# Mutating a nanobody against a Brachyspira DUF4325 domain-containing protein

The target is a DUF4325 domain-containing protein from Brachyspira.

Target sequence: MKLVKKYIVLYKDFSPSPFGRYRTDSDVSGEVFREDCLIPSLNKYDKITINLDKLDGIGPSFWDEAFAGLIIHKNYTLDEINKKIQFECSDDKFLIKYIKSFMEKASNLVKK

Starting nanobody, numbered sequentially along its chain: EVQLVESGGGLVQAGGSLRLSCVASGITISTTIMAWYRQPPGNERDWVATIGRTTKNYADSVKGRFTVSRDNAKNTLYLQMNSLEPEDTATYYCWDLKQDIWGQGTLVTVSS

The predicted pose of the binder on its target:
């Protein structure tokens, strides 16, 4: 059964301080978020919104593995991700662009 | 089938303590991120606490008074609530990140 929408608050529903790339780095790493939150949500819901408020200083490895990892490791296309995942961030307007840059780079790599 | 069943709610005087339990079946809680939420009468669900394998995080309103923990052998999540206040009155729910499922809730009433 596929539900219509899900709302995820990263700060509350996952961690106020996500870090690291792989499960062996931490239990709040990019791989953990991708495999244990993003993939199950994408399988269960037509669209998910991810609120990024109150996050500060989260490293590139987390974002890259969580979101670009959908393209690199899980065969999503950037177009599919853009249709299914919406970001919200009221306290850092550049964060969404920053995250999307990892996905764009991954998309260009797999097209080759 | 994955199920979460809360228990341990009841009537308690302000300043008192309660320990809530959430028994999980169909999942192994030691490898997932879980949370407690609460819904005060007539209000929306509010986040209380989140627990991962090595991390614990709390809402500001309960920090220092509430402790989340788990017993992996019993596959049970706990919320120890101390120094209870009337504002803590709510139905308390446990939630599993990976399956995105909720328990049925257990009512806590804190009288002044």
């Amino acid at each position: 059964m596929k539900l219509v929408k899900k709302y995820i608050v990263l700060y509350k529903d996952f961690s106020p301080s996500p870090f690291g790339r792989y499960r062996t780095d931490s239990d709040v790493s990019g791989e953990v978020f991708r495999e244990d939150c993003l993939i199950p949500s994408l399988n269960k819901y037509d669209k998910i919104t991810i609120n990024l408020d109150k996050l500060d200083g989260i490293g590139p490895s987390f974002w890259d593995e969580a979101f670009a990892g959908l393209i690199i490791h899980k065969n999503y296309t950037l177009d599919e991700i853009n249709k299914k995942i919406q970001f919200e961030c009221s306290d850092d307007k550049f964060l969404i662009k920053y995250i999307k840059s990892f996905m764009e780079k991954a998309s260009n790599l797999v097209k080759k | 089938e994955v199920q979460l069943v809360e228990s341990g709610g009841g009537l308690v005087q302000a300043g008192g303590s309660l320990r809530l339990s959430c028994v999980a079946s169909g999942i192994t809680i030691s490898t997932t991120i879980m949370a407690w939420y609460r819904q005060p009468p007539g209000n929306e669900r509010d986040w209380v606490a989140t627990i991962g394998r090595t991390t614990k995080n709390y809402a500001d309103s309960v920090k220092g008074r509430f402790t989340v923990s788990r017993d992996n052998a019993k596959n049970t999540l706990y919320l120890q609530m101390n120094s209870l206040e009337p504002e803590d009155t709510a139905t308390y729910y446990c939630w599993d990140l990976k399956q995105d499922i909720w328990g049925q809730g257990t009512l806590v009433t804190v009288s002044s």

All structures and outcomes here are computed rather than measured, so real binding may differ.

## 1. Ile33→Val, Arg53→Gly and Leu97→Phe

Together, Ile33→Val, Arg53→Gly and Leu97→Phe are disfavored by the calculation. In the starting nanobody, Ile33 in CDR1 rests on the target's Phe14, Arg53 in CDR2 meets its Asp27, and Leu97 in CDR3 lies against its Phe14, Asp36 and Cys37. The variant has no reliable placement, and with all three loops changed, no one mutation can be blamed. The starting design remains the running best.

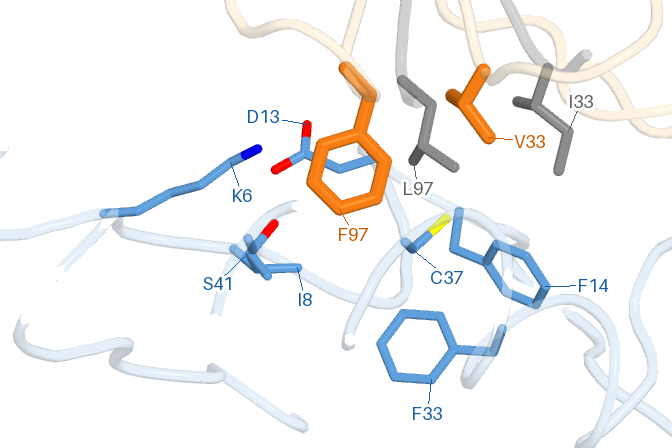
Leu97→Phe and Ile33→Val near the target's Lys6, Ile8, Asp13, Phe14 and Cys37, with old side chains gray, new ones orange and target residues blue. Each close-up shows one of several predicted models, with close polar atoms joined by dashes; the text follows the consensus of the predictions, so the two can differ.

## 2. Leu97→Ile

The calculation disfavors Leu97→Ile. Leucine's contacts with the target's helical Phe14, Asp36 and Cys37 give way to an uncertain pose. Isoleucine is the same size but branches nearer the backbone, which suggests that shape matters here as well as hydrophobicity.

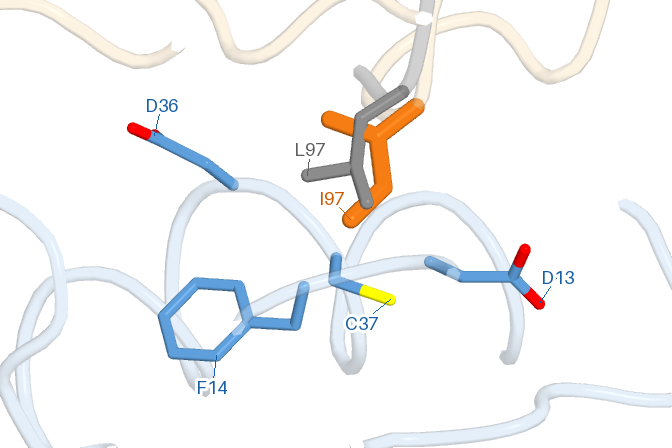
Leu97→Ile beside the target's Asp13, Phe14, Asp36 and Cys37.

## 3. Ile33→Val

Made alone, Ile33→Val is disfavored. Valine is one carbon shorter than the isoleucine that touches the target's Phe14, yet the whole nanobody can no longer be placed with confidence. The contacts do not explain so broad an effect.

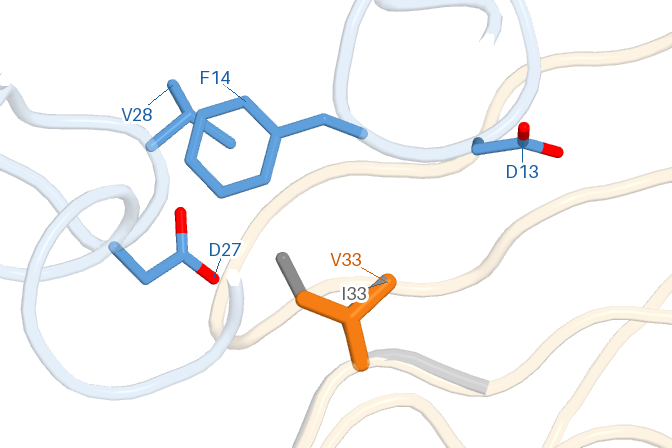
Ile33→Val laid onto the earlier design's pose, with the target's Asp13, Phe14, Asp27 and Val28.

## 4. Lys98→Arg and Gln99→His

The CDR3 pair Lys98→Arg and Gln99→His is also disfavored. The binder's Lys98 forms a salt bridge with the target's Asp36, and the backbone of Gln99 hydrogen-bonds to the target's Lys44. Arginine keeps the charge and histidine could make the same backbone bond, so the failure to find a clear pose has no obvious cause.

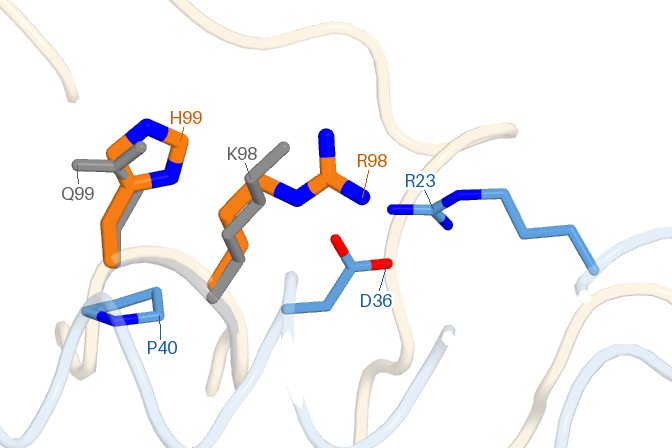
Lys98→Arg and Gln99→His laid onto the earlier design's pose, near the target's Arg23, Asp36 and Pro40.

## 5. Arg53→Phe and Thr54→Asp

Arg53→Phe with Thr54→Asp is disfavored by the calculation. Both original CDR2 residues hydrogen-bond through their backbones to Asp27 in a target loop, and Thr54 adds a side-chain bond. The variant's position is unresolved. Replacing a hydroxyl with a carboxylate beside Asp27 may create repulsion, though the phenylalanine could also contribute.

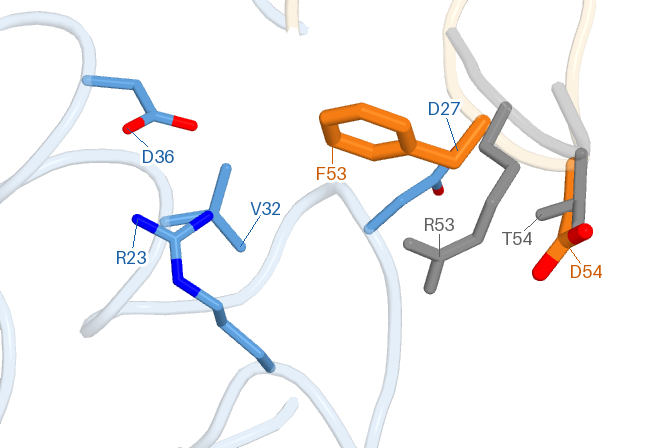
Arg53→Phe and Thr54→Asp laid onto the earlier design's pose, with the target's Arg23, Asp27, Val32 and Asp36.

## 6. Ile33→Pro and Leu97→Pro

The calculation disfavors Ile33→Pro combined with Leu97→Pro. Both original side chains cover the target's Phe14, and no dependable complex emerges without them. Proline has little reach, restricts the backbone and lacks an amide hydrogen, so either mutation might distort its loop.

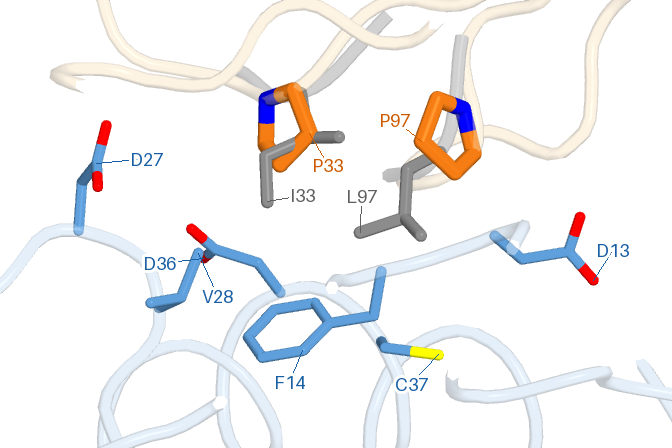
Leu97→Pro and Ile33→Pro laid onto the earlier design's pose, near the target's Asp13, Phe14, Asp36 and Cys37.

## 7. Leu97→Ile and Gln99→Tyr

Pairing Leu97→Ile with Gln99→Tyr gives a disfavored variant. Neither the packing at binder position 97 nor the backbone bond from position 99 to the target's Lys44 can be traced in its uncertain pose. Isoleucine was already disfavored alone, so all this shows of tyrosine is that it does not compensate.

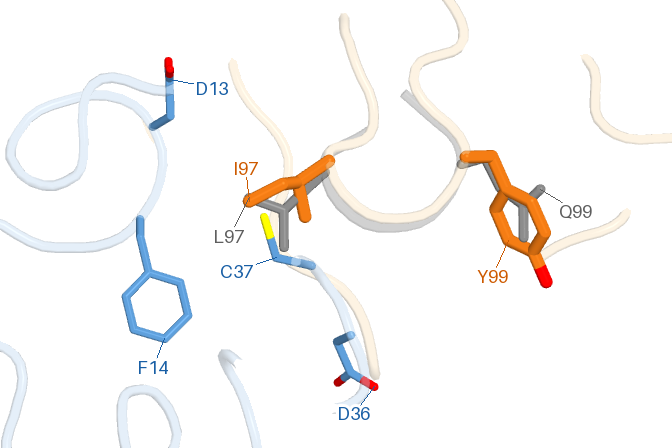
Leu97→Ile and Gln99→Tyr, with the target's Asp13, Phe14, Asp36 and Cys37.

## 8. Asn57→Phe and Asp100→Ser

Asn57→Phe plus Asp100→Ser is disfavored. The binder's Asn57 lies against the target's Pro16, while Asp100 forms a salt bridge with the target's Lys6 and hydrogen-bonds to its Tyr45 and, through the backbone, Lys44. The variant is not placed reliably. Short, neutral serine may serve that basic patch poorly, but the added bulk at position 57 is another candidate.

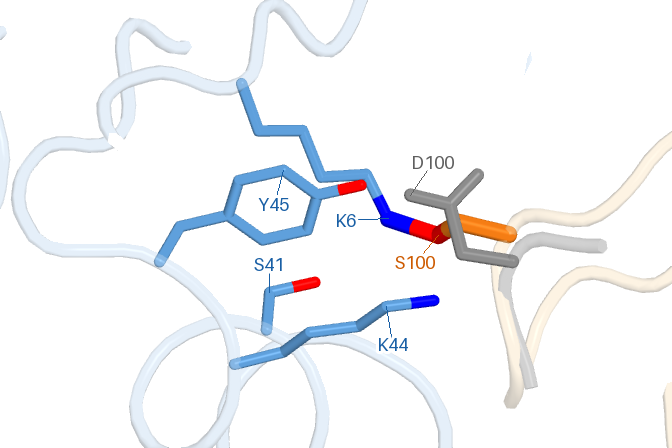
Asp100→Ser near the target's Lys6, Ser41, Lys44 and Tyr45.

## 9. Gly52→Val and Leu97→Phe

The calculation favors Gly52→Val with Leu97→Phe, and this variant becomes the running best. In CDR2, Gly52 only grazes the target's Asp27, whereas valine supplies a nonpolar side chain that sits against the target's Phe14 and Val28. Phe97 keeps leucine's contact with Cys37, leaves Phe14 and Asp36, and reaches Asp13 and the strand residues Lys6 and Ile8. Its backbone also hydrogen-bonds to Lys6.

Elsewhere, the binder's Thr55 gains hydrogen bonds to the target's Asp27 and Arg53 meets the target's Val32, while Lys98 loses its salt bridge with Asp36. The mutations may complement each other, with valine covering Phe14 as position 97 moves toward the strand, but neither is tested alone.

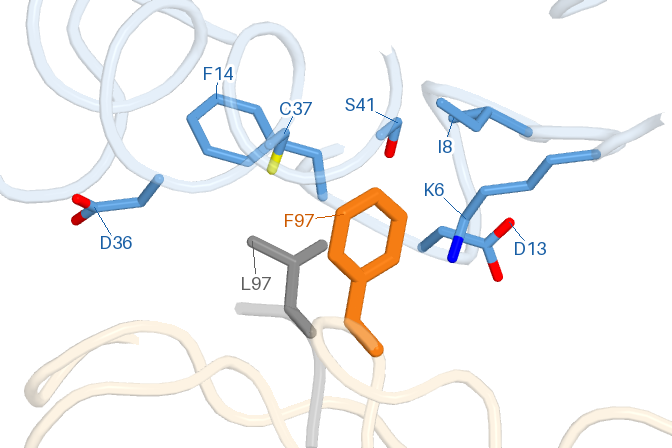
Leu97→Phe among the target's Lys6, Ile8, Asp13, Phe14, Asp36 and Cys37.

## 10. Phe97→Arg

Phe97→Arg is strongly disfavored. The ring is lodged among the target's Lys6, Ile8, Asp13 and Cys37, and with arginine the prediction settles on no clear pose. A flexible, positive side chain probably suits the nonpolar Ile8 and Cys37 poorly and may be repelled by Lys6.

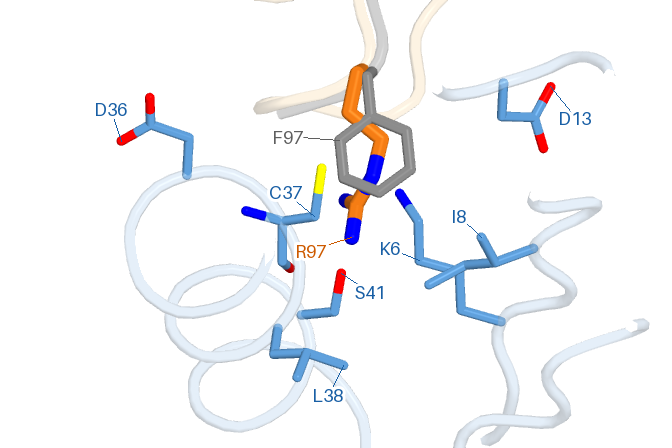
Phe97→Arg laid onto the earlier design's pose, with the target's Lys6, Ile8, Asp13 and Cys37.

## 11. Ile33→His, Val52→Tyr and Phe97→Leu

The calculation strongly disfavors Ile33→His, Val52→Tyr and Phe97→Leu together. In the running best, Ile33 touches the target's Phe14 and Cys37, Val52 its Phe14 and Val28, and Phe97 the site around its Ile8. The variant lacks a trustworthy placement. Two larger, more polar rings may crowd Phe14, and leucine may underfill the third site, but these effects cannot be separated.

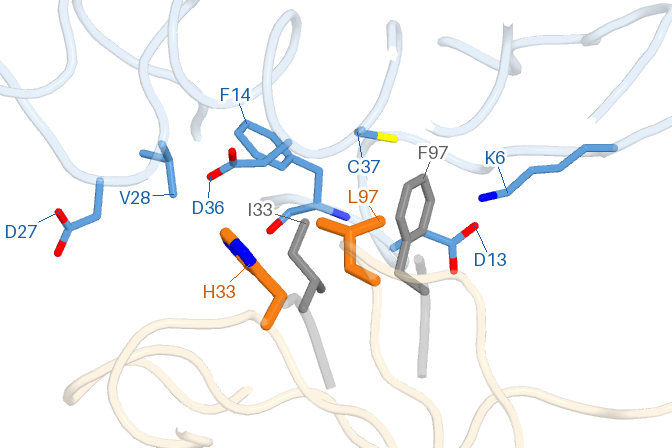
Phe97→Leu and Ile33→His near the target's Lys6, Asp13, Phe14, Val28 and Cys37.

## 12. Phe97→Tyr and Asp100→Asn

Phe97→Tyr together with Asp100→Asn is disfavored by a wide margin. One adds a hydroxyl to the ring beside the target's Ile8 and Cys37. The other removes the charge from a side chain that pairs with the target's Lys6 and hydrogen-bonds to its Tyr45. The resulting pose is too uncertain to show which matters more.

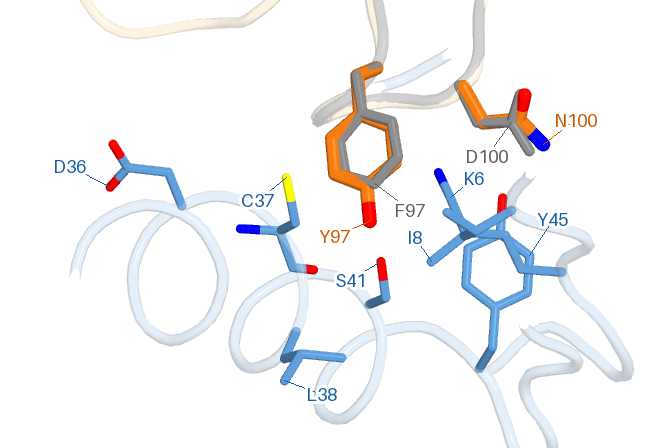
Phe97→Tyr and Asp100→Asn laid onto the earlier design's pose, with the target's Lys6, Ile8, Cys37, Ser41 and Tyr45.

## 13. Ile33→Val

This time Ile33→Val is strongly favored by the calculation, and it joins Val52 and Phe97 in the running best. Valine touches the same target residues as isoleucine, Phe14 and Cys37, so the visible changes lie elsewhere. The binder's framework Trp47 gains a hydrogen bond to the backbone of the target's Lys12, and Thr55 closes against the target's Asp27. The binder's Asp100 comes to rest on Tyr45 but loses its salt bridge with Lys6.

The smaller side chain may let the nanobody seat more closely now that Val52 shares Phe14. The same mutation was disfavored in step 3, so its value depends on the rest of the design.

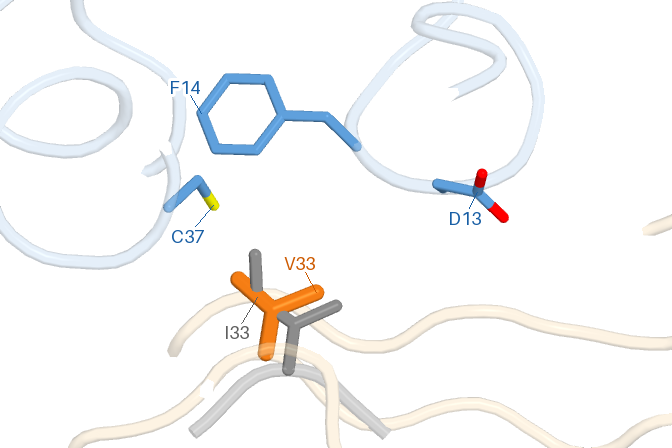
Ile33→Val beside the target's Asp13, Phe14 and Cys37.

## 14. Arg53→Asp and Lys98→Trp

Arg53→Asp with Lys98→Trp is heavily disfavored. Here the binder's Arg53 forms a salt bridge with the target's Asp27, touches its Val32 and hydrogen-bonds to the backbone of its Arg23, while Lys98 leans on the target's Pro40. No convincing pose remains. Aspartate may repel Asp27, and tryptophan may be too bulky against the helix bearing Pro40.

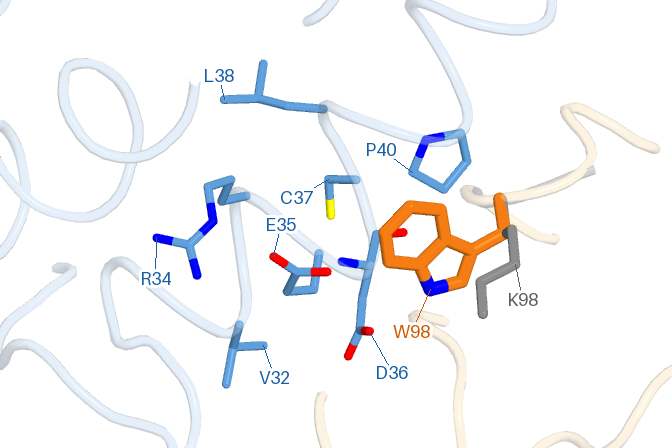
Lys98→Trp laid onto the earlier design's pose, near the target's Glu35, Asp36, Cys37 and Pro40.

## 15. Thr31→Met and Asp100→Glu

The calculation strongly disfavors Thr31→Met plus Asp100→Glu. In CDR1, Thr31 just brushes the target's Asp36, and methionine finds no lasting partner. Glu100 keeps the hydrogen bond to the target's Tyr45 and restores the salt bridge with Lys6, but no longer lies against Tyr45.

Meanwhile, the binder's Val33 loses both Phe14 and Cys37, and its framework Tyr37 loses a hydrogen bond to the target's Asp13. Either mutation may have shifted the nanobody, and a salt bridge at the edge apparently cannot repay these central losses.

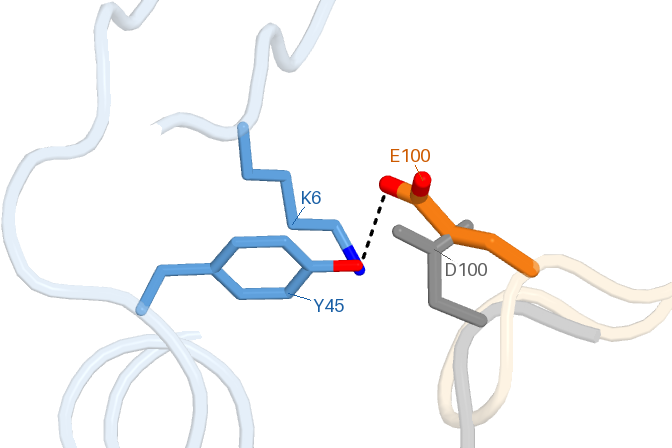
Asp100→Glu with the target's Lys6 and Tyr45.

## 16. Thr50→Asp and Thr55→Asn

The CDR2 pair Thr50→Asp and Thr55→Asn is strongly disfavored. Thr50 hydrogen-bonds to the backbone of the target's Lys12, and Thr55 hydrogen-bonds to its Asp27 while touching Val28. The variant's placement is in doubt. Aspartate normally cannot donate a hydrogen bond as threonine does, and asparagine lacks threonine's methyl group, so either could spoil the fit.

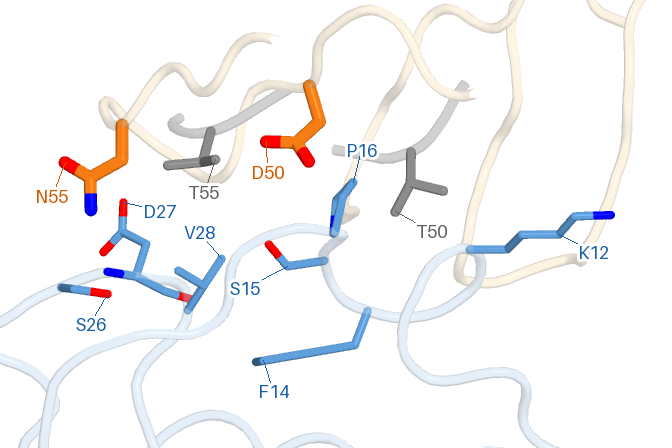
Thr55→Asn and Thr50→Asp near the target's Lys12, Phe14, Asp27 and Val28.

## 17. Thr50→Leu

Thr50→Leu alone is also disfavored by a large margin. It removes the hydroxyl that bonds to the backbone of the target's Lys12, and the nanobody loses its well-defined pose. Along with the aspartate variant, this suggests that the position needs a small, neutral hydrogen-bond donor.

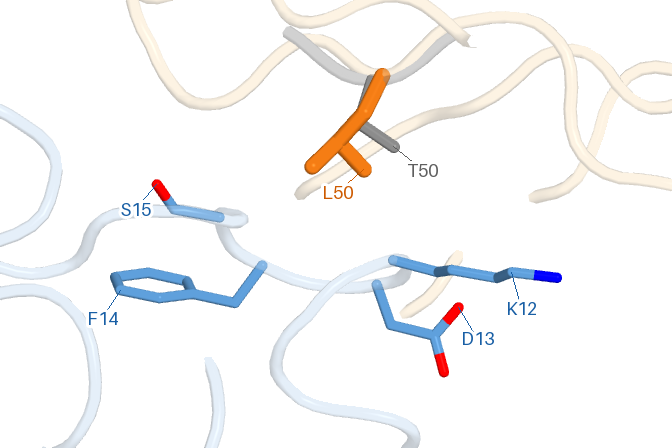
Thr50→Leu beside the target's Lys12, Asp13, Phe14 and Ser15.

## 18. Phe97→Tyr

On its own, Phe97→Tyr is strongly disfavored by the calculation. Tyrosine retains the backbone bond to the target's Lys6 and the packing against Lys6, Ile8 and Cys37, and it adds hydrogen bonds to Ser41 and the backbone of Cys37. However, it leaves Asp13, the binder's Val33 parts from Phe14, and Trp47 loses its bond to the Lys12 backbone. Accommodating the hydroxyl seems to displace the nanobody, costing more than the new bonds return.

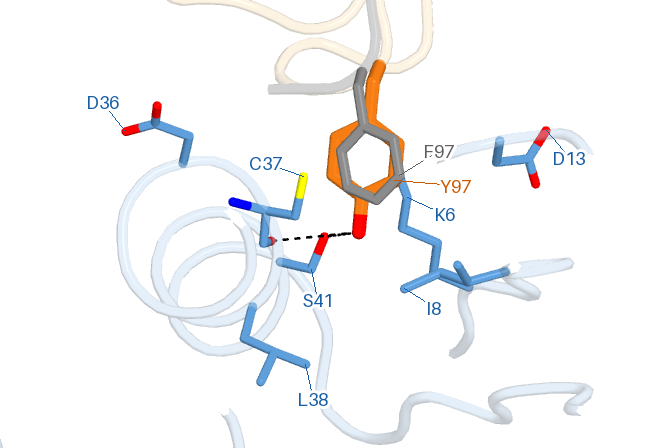
Phe97→Tyr among the target's Lys6, Ile8, Asp13, Cys37 and Ser41.

## 19. Thr32→Arg, Arg53→Gly and Lys98→Ser

Thr32→Arg, Arg53→Gly and Lys98→Ser are favored as a group and carried into the running best. Position 32 in CDR1 has no persistent target contact before or after, and Ser98 touches the target's Pro40 as lysine did. Gly53 gives up arginine's salt bridge with the target's Asp27 and its contacts with Arg23 and Val32, leaving only a faint touch on Asp27. The binder's Thr55 also stops packing against Asp27.

The contacts do not explain the gain, and no single mutation can take the credit. The long basic side chains at positions 53 and 98 are evidently dispensable in this setting.

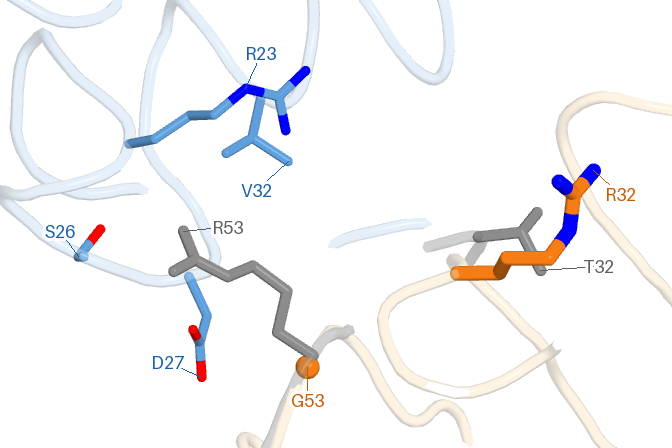
Arg53→Gly and Thr32→Arg near the target's Arg23, Ser26, Asp27 and Val32.

## What the predictions favor on this target

The design from step 19 is the best overall, strongly favored over the start and with a confidently predicted interface. It carries Thr32→Arg, Ile33→Val, Gly52→Val, Arg53→Gly, Leu97→Phe and Lys98→Ser.

Final nanobody: EVQLVESGGGLVQAGGSLRLSCVASGITISTRVMAWYRQPPGNERDWVATIVGTTKNYADSVKGRFTVSRDNAKNTLYLQMNSLEPEDTATYYCWDFSQDIWGQGTLVTVSS

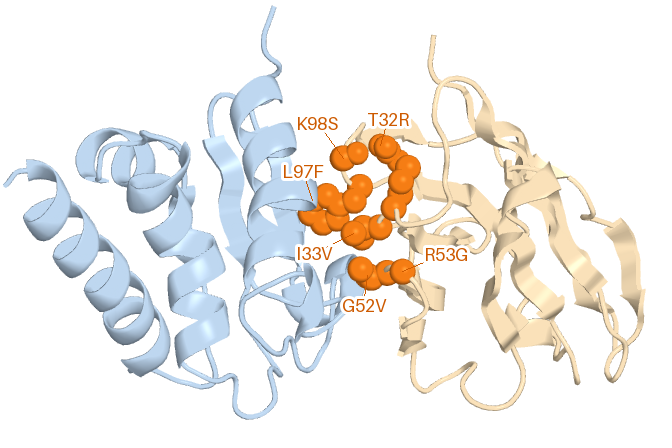
The whole final complex, with the target pale blue, the binder pale orange and the side chains that differ from the start as orange spheres.

The predictions favor a closely fitted nonpolar center: valines at binder positions 33 and 52 sharing the target's Phe14, and phenylalanine at 97 against its Ile8, Asp13 and Cys37. These residues appear to depend on one another. All three mutations disfavored together in step 1 are present in the final design, where Val52 is the most plausible, though unproven, reason for the difference.

Around this center, the predictions favor neutral hydrogen-bonding side chains. The binder's Thr50 and Trp47 engage the backbone of the target's Lys12, Tyr37 engages Asp13, and Thr54 and Thr55 engage Asp27. The binder's Trp95 and Asn57 add packing on Asp13 and Pro16. In CDR3, the backbone at positions 97 and 99 bonds to the target's Lys6 and Lys44, and Asp100 bonds to its Tyr45. Small residues suffice at binder positions 53 and 98.

The clearest things to avoid are arginine or tyrosine at position 97 and leucine at 50. Evidence from combined mutations also argues against acidic residues facing the target's Asp27 and against proline or bulky polar rings beside its Phe14. Salt bridges count for less in these predictions than a snug center, and the final design has none.